# Substitutions in a minibinder against a Rieske domain

A leucine on a strand of the target, just past a proline-valine-histidine loop, lay at the center of this binding site. The target was a Rieske domain-containing protein from Pirellulaceae, and the binder was an 82-residue miniprotein that met it mainly through helices 3 and 4.

Target sequence: MSPFFPIANEADLPEHGGRLVVVDEAWIGIFQTPQGIFAIDAMCPHAGANLAKGDVCDGILFCPVHLWRFRLSDGRYLDADMERFNLSTYEVQVVDGAIHVALPKEPKSVRLV

Starting binder: GPPIDFAGLMARMAEEVKEIIPGSPVVREMEENARILEGISDPEEAEMIVAQSLVKAYAAAKTPEEFARVLEVIGDMQRAYP

Predicted structure:
Amino acid sequence: MSPFFPIANEADLPEHGGRLVVVDEAWIGIFQTPQGIFAIDAMCPHAGANLAKGDVCDGILFCPVHLWRFRLSDGRYLDADMERFNLSTYEVQVVDGAIHVALPKEPKSVRLV
Amino acid sequence: GPPIDFAGLMARMAEEVKEIIPGSPVVREMEENARILEGISDPEEAEMIVAQSLVKAYAAAKTPEEFARVLEVIGDMQRAYP
């Protein structure tokens, strides 16, 4: 069970699409959608594109370069049955407008991109 | 290898999407984007325009057949721009 740490504020999120937060050296994309706020690995496993720049349609995140598709809620790669391309997700809690994600330990740096 | 002709790629994809959902405004938008791409020299900007157009085409599909055919257009794009 991982503790929660604040990494961004709701005010930092675009109305549509996502925002990249670099936590230590990990790329975390935070997406605001009608179904809620999701946090997911933001480095596309294909060519390393920034998934936070991708569009979301019906809970599906599209890589902005090659349109690889990922289900936002669980990180599943949707174009083939290849688990190695699934993205990790992070549990999210919003407390007083601050977005917290579950991490194994307190981060040493958090940078909003 | 020669640089990717994003404007030509967009024009071909617009013709394919027109065959799938001819009444959708996304077709006209893709045709307009093909013209815009003629003036774009930054490949990252061109890539984003192409990707956004295809997501809009995906969002405009309404039937299982239309969805499948739009995914084929996306696959063609991926093969043209690996």
């Amino acid at each position: 069970m991982s503790p929660f740490f604040p990494i961004a504020n709701e005010a930092d999120l675009p109305e549509h699409g996502g925002r990249l937060v670099v936590v230590d050296e990990a790329w975390i994309g935070i997406f605001q959608t009608p179904q809620g706020i999701f946090a997911i690995d933001a480095m596309c496993p294909h060519a390393g594109a920034n998934l936070a720049k991708g569009d979301v349609c019906d809970g599906i995140l599209f890589c902005p370069v090659h349109l690889w598709r990922f289900r936002l809620s669980d990180g599943r790669y949707l174009d083939a049955d290849m688990e190695r391309f699934n993205l990790s997700t992070y549990e999210v809690q919003v407390v007083d407008g601050a977005i917290h994600v579950a991490l194994p330990k307190e981060p040493k740096s958090v940078r909003l991109v | 290898g020669p640089p990717i002709d994003f404007a030509g790629l967009m024009a071909r994809m617009a013709e394919e999407v027109k065959e799938i959902i001819p009444g959708s405004p996304v077709v006209r938008e893709m045709e307009e984007n093909a013209r815009i791409l003629e003036g774009i020299s930054d490949p990252e900007e061109a890539e984003m325009i192409v990707a956004q157009s295809l997501v809009k085409a995906y969002a405009a599909a309404k039937t299982p057949e239309e969805f499948a055919r739009v995914l084929e257009v996306i696959g063609d794009m991926q093969r043209a721009y690996p």

All structures, and all verdicts on whether binding rose, fell or held, were computed rather than measured. Each variant was made from the best design so far, called the parent, and replaced it only if predicted to bind better.

## M77H

Binder M77, on helix 4, rested against target H66 and L67. The M77H mutant was predicted to bind less avidly than the parent. It had no reliable placement on the target, but histidine may have been too polar to cover the leucine well.

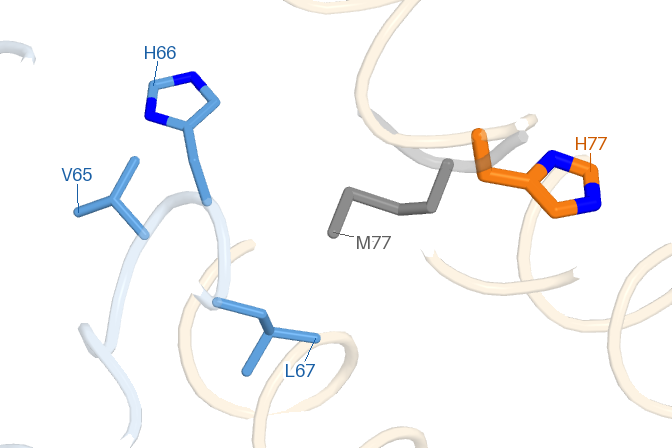
M77H overlaid on the parent's pose, with the old side chain gray, the new one orange, and target V65, H66 and L67 blue. Dashes in these pictures mark polar contacts in a single prediction; the text follows the consensus of the predictions, so the two can differ.

## Y58R

Binder Y58, on helix 3, lay against target C57 and F62. Due to Y58R, the modelled interaction was undermined. The docking was uncertain, though a charged group probably suited this nonpolar patch less than an aromatic ring did.

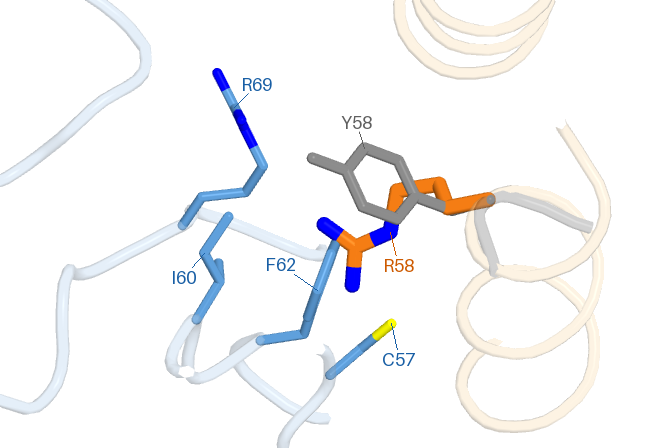
Y58R on the parent's pose, with target C57, I60, F62 and R69.

## A51L

Binder A51, on helix 3, nestled against target P64 and L67. As I read the prediction, A51L was a loss for binding. No dependable complex emerged, perhaps because leucine needed more room than the site offered.

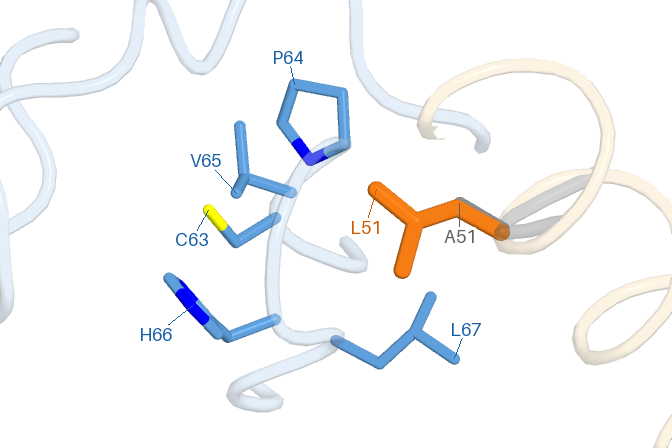
A51L on the parent's pose, beside target C63 through L67.

## Q52Y

Binder Q52, on helix 3, only grazed target D55. The Q52Y variant was expected to show weaker binding than the parent. Its placement was unresolved, and so faint an original contact did not explain the loss.

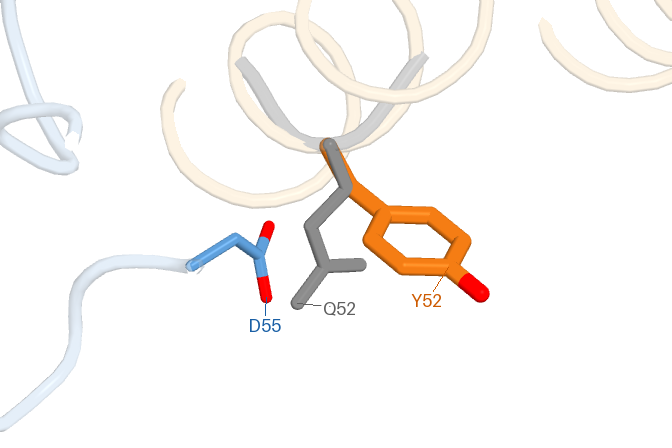
Q52Y on the parent's pose, near target D55.

## Y81G

Binder Y81, in the terminal loop, leaned on target H66 and hydrogen-bonded to it through its own backbone. The Y81G mutant was predicted to bind less avidly than the parent. No clear binding mode remained. Glycine probably both uncovered the histidine and loosened the binder's tail.

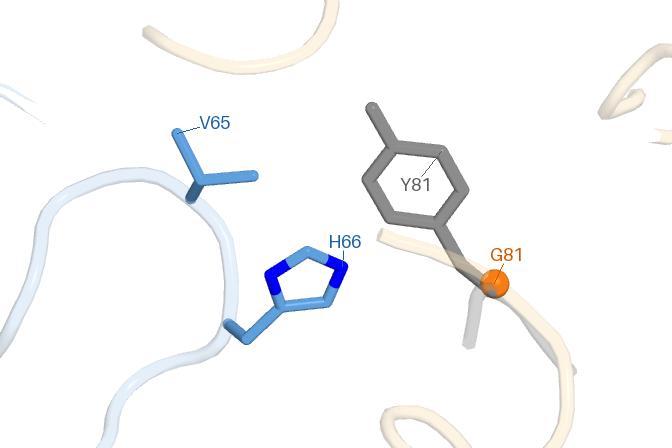
Y81G on the parent's pose, with target V65 and H66.

## V55R

Binder V55, on helix 3, touched target D55 and F62. Due to V55R, the computed interaction was weakened. Arginine can pair with aspartate, but no trustworthy structure supported that here, and its bulk may have crowded the site.

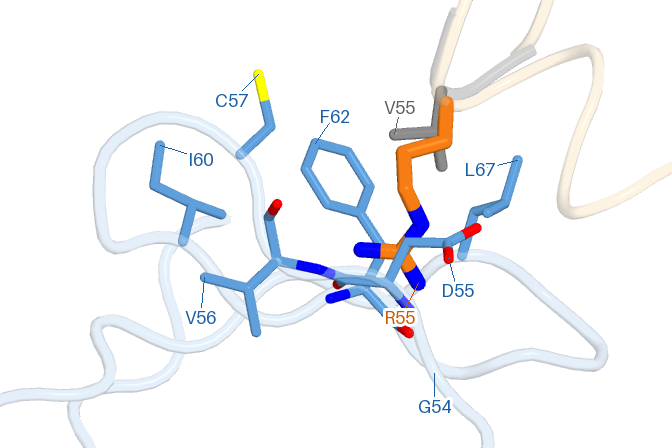
V55R on the parent's pose, among target D55, C57, F62 and L67.

## Y58I

This substitution replaced the binder ring lying on target C57 and F62 with a branched aliphatic group. In my reading, Y58I was a predicted loss for binding. The complex was poorly defined. Since arginine also fared worse, the position probably needed tyrosine's reach or flat face as well as nonpolar surface.

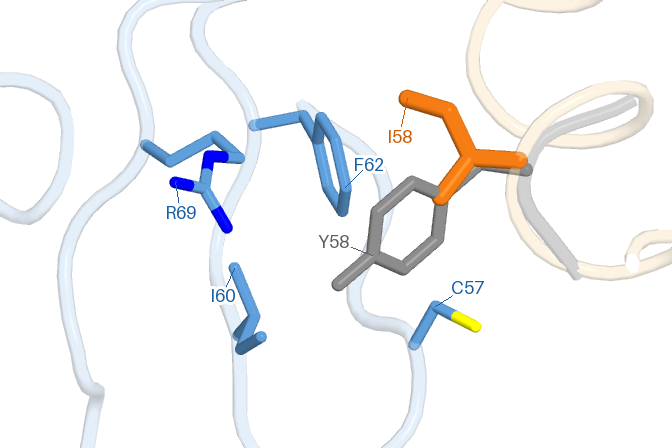
Y58I on the parent's pose, with target C57, I60, F62 and R69.

## L71E

Binder L71, on helix 4, lay alongside target R69. The L71E variant was expected to bind more weakly than the parent. It settled into no convincing pose despite the opposite charges. Leucine may have been covering the arginine's aliphatic stem, a task that suits glutamate poorly.

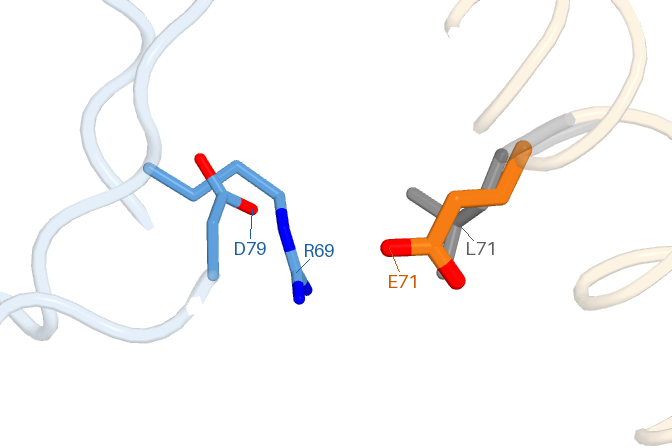
L71E on the parent's pose, near target R69 and D79.

## A51M

Methionine replaced the small binder alanine facing target P64 and L67. The A51M mutant was predicted to bind less avidly than the parent. Its contacts could not be assigned, but as with leucine, size was the likely problem, even for a more flexible chain.

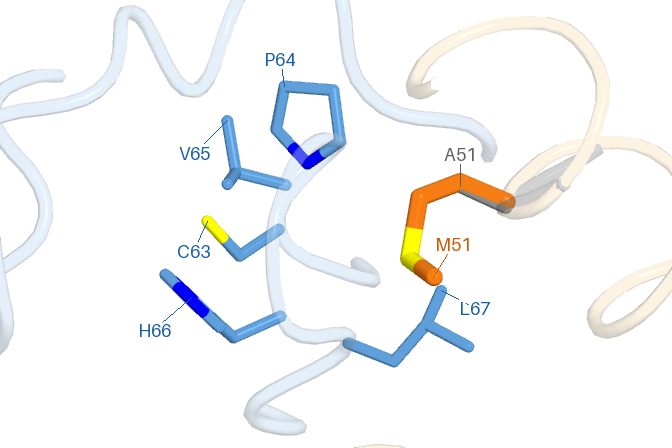
A51M on the parent's pose, beside target C63 through L67.

## M77Y

Tyrosine replaced the binder methionine that touched target H66 and L67. Due to M77Y, the modelled interaction was reinforced, and this variant became the parent. Binder Y77 kept contact with target L67, while neighboring binder Q78 gained a hydrogen bond to that leucine's backbone. A ring larger and less polar than histidine's may have seated helix 4 better.

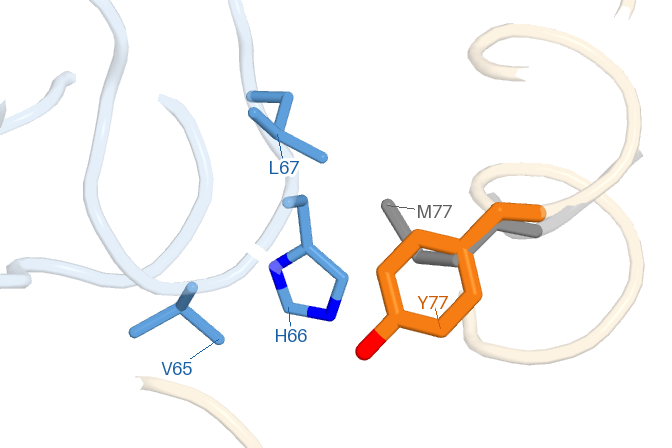
M77Y with target V65, H66 and L67.

## Q78L

Binder Q78, on helix 4, now hydrogen-bonded to the backbone of target H66 and L67. As I saw it, Q78L was a large predicted loss for binding. No credible pose was found. Leucine's side chain cannot form hydrogen bonds, so it probably left those backbone groups without a partner.

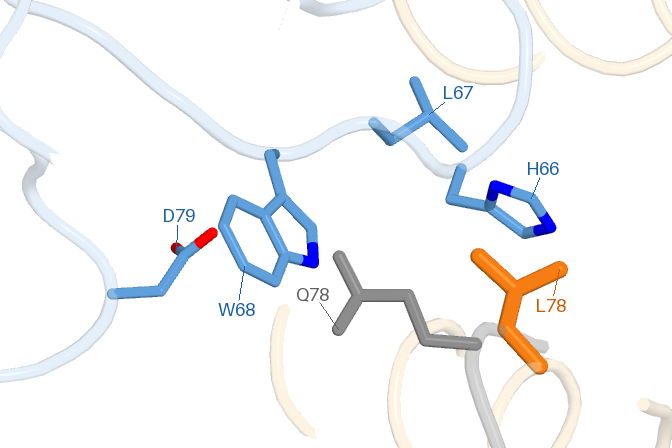
Q78L on the parent's pose, with target H66, L67, W68 and D79.

## P82Q

P82, at the binder's C terminus, used its backbone to hydrogen-bond to target H66. The P82Q variant was expected to show weaker binding than the parent. Its bound geometry was uncertain, though proline's rigidity may have helped hold the tail in place.

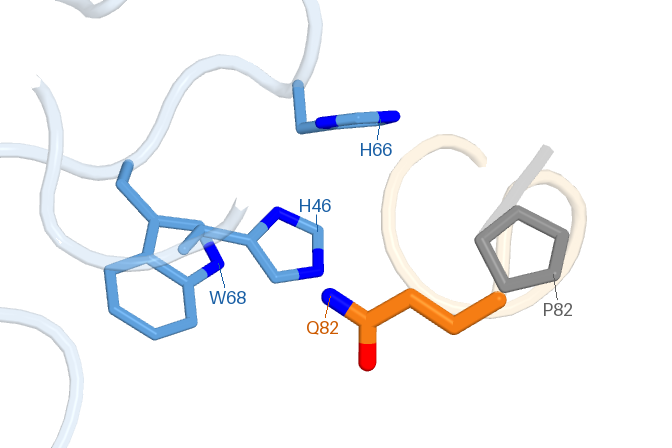
P82Q with target H46, H66 and W68.

## E47A

Binder E47, on helix 3, merely brushed target P64 and V65. The E47A mutant was predicted to bind more avidly than the parent and was carried forward. Binder A47 settled against target V65, binder M48 met target K53 and P64, and binder Y77 hydrogen-bonded to the backbone of target V65. Binder P82 lost its bond to target H66. Removing a charged side chain beside nonpolar residues probably let the helix fit more closely.

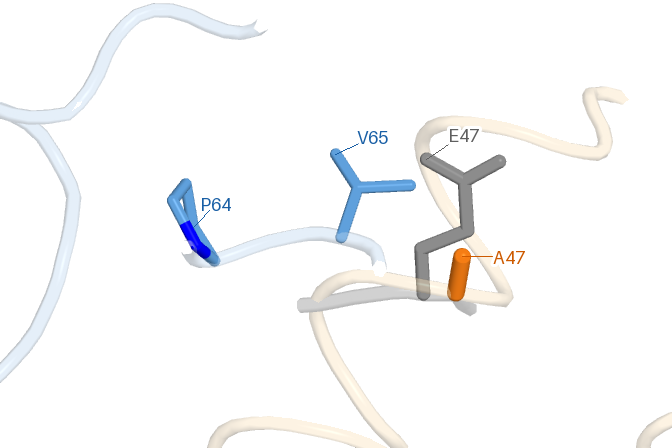
E47A with target P64 and V65.

## V55L

Leucine added one carbon to the binder valine touching target D55 and F62. Due to V55L, the computed interaction was severely undermined. The binder could not be placed reliably. Together with the arginine result, this suggested little room for anything longer than valine.

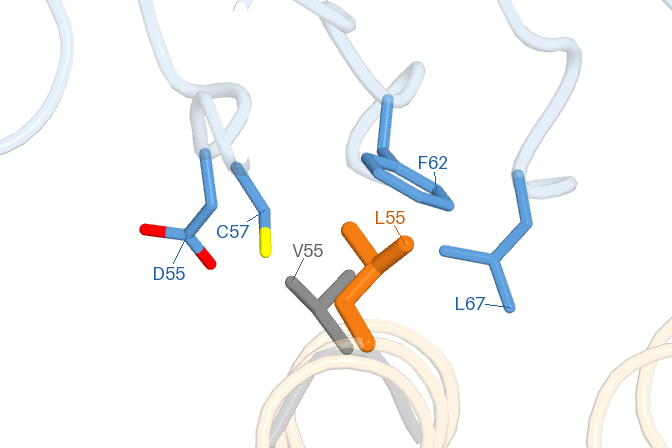
V55L on the parent's pose, with target D55, C57, F62 and L67.

## F67K

Binder F67, on helix 4, had no lasting contact with the target. To my eye, F67K was a large predicted gain for binding, and the variant became the parent. Binder K67 formed a salt bridge with target D58. Binder Q78 gained a hydrogen bond to target D79, while binder Q78 and Y81 lost theirs to target H66. The charge pair likely turned an idle position into an anchor.

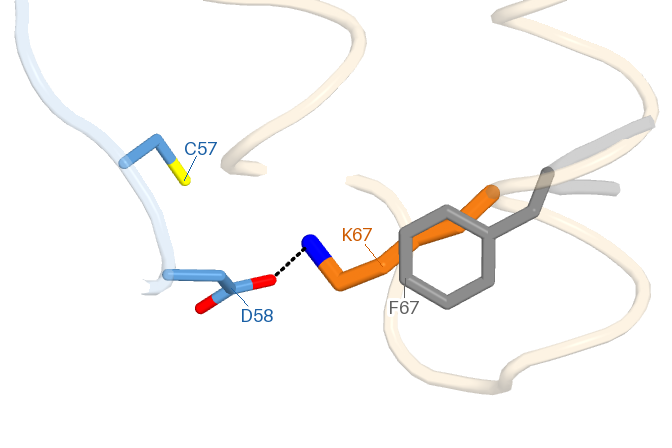
F67K with target C57 and D58.

## L54D

Binder L54, on helix 3, pressed against target L67. The L54D variant was expected to show far weaker binding than the parent. It gave no well-defined complex, probably because aspartate removed a hydrophobic contact and put a charge where water could hardly reach it.

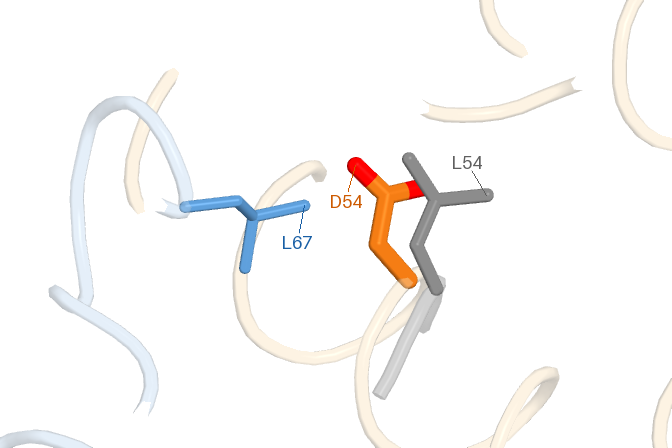
L54D on the parent's pose, facing target L67.

## Q78R

In this parent, binder Q78 hydrogen-bonded to target D79 and the backbone of target L67. The Q78R mutant was predicted to bind about as well as the parent, so glutamine stayed. Binder R78 bonded to the backbone of target H66 and L67 and formed a salt bridge with target D79. Binder Y81 also touched target V65 and regained its backbone bond to target H66. Repulsion between the new arginine and nearby target R69 may have offset these gains.

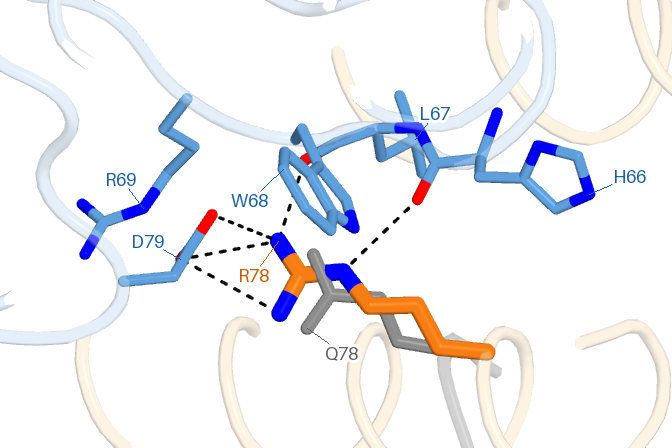
Q78R with target H66 through R69 and D79.

## K67V

Valine replaced the binder lysine paired with target D58. Due to K67V, the modelled interaction was greatly weakened. Valine made no persistent target contact, and binder Q78 lost its bond to target D79. Binder Q78 and Y81 bonded to target H66 again, and the tyrosine touched target V65, without making up the difference. Since neither phenylalanine nor valine engaged the target, lysine's advantage probably came from its charge and reach.

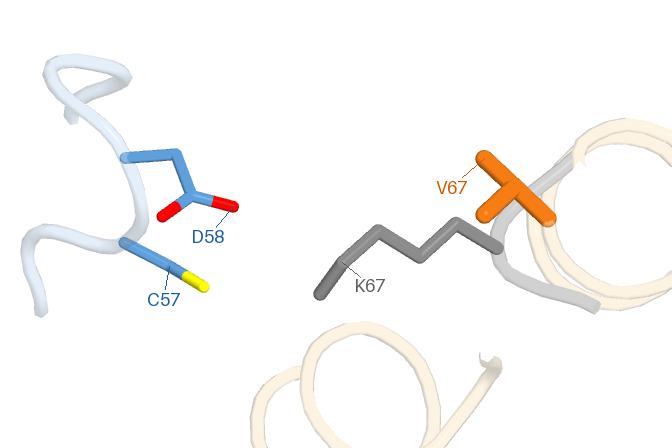
K67V with target C57 and D58.

## A51V

This substitution added a branch to the binder alanine against target P64 and L67. In my view, A51V was a large predicted loss for binding. Binder V51 touched target P64, V65 and L67, but binder M48 lost contact with target K53 and P64. The extra bulk apparently wedged helix 3 away, consistent with the leucine and methionine results.

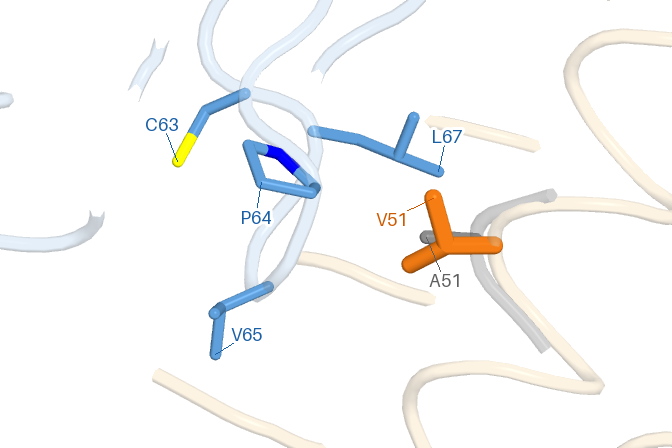
A51V with target C63, P64, V65 and L67.

## The design with E47A, F67K and M77Y

The best design carried these three substitutions. It was predicted to bind far better than the start, and its interface was modelled with confidence.

Final binder: GPPIDFAGLMARMAEEVKEIIPGSPVVREMEENARILEGISDPEEAAMIVAQSLVKAYAAAKTPEEKARVLEVIGDYQRAYP

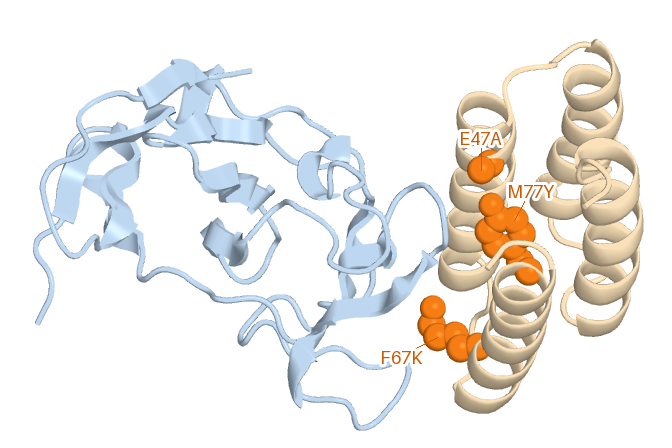
The whole final complex, with the target pale blue, the binder pale orange, and side chains that differ from the start as orange spheres.

## What this target wants

The predictions favored a close, largely nonpolar fit over target F62, P64 and L67. On binder helix 3, that meant alanine at 51, leucine at 54, valine at 55 and tyrosine at 58, with a small neutral residue at 47 beside the contact made by M48. On binder helix 4, they favored leucine at 71 against target R69 and tyrosine at 77 over target V65 to L67. Binder I74 also met target L67 but, like binder M48, was never varied.

Around that core, the models preferred lysine at binder 67 to pair with target D58, and a hydrogen-bond donor, glutamine or arginine, at binder 78 for the target's backbone and D79. They also favored keeping binder Q52, Y81 and P82. The binder changes they disfavored were added bulk at 51 or 55, charge at 54, 58 or 71, histidine at 77, loss of the ring at 58 or 81, and nonpolar side chains at 67 or 78.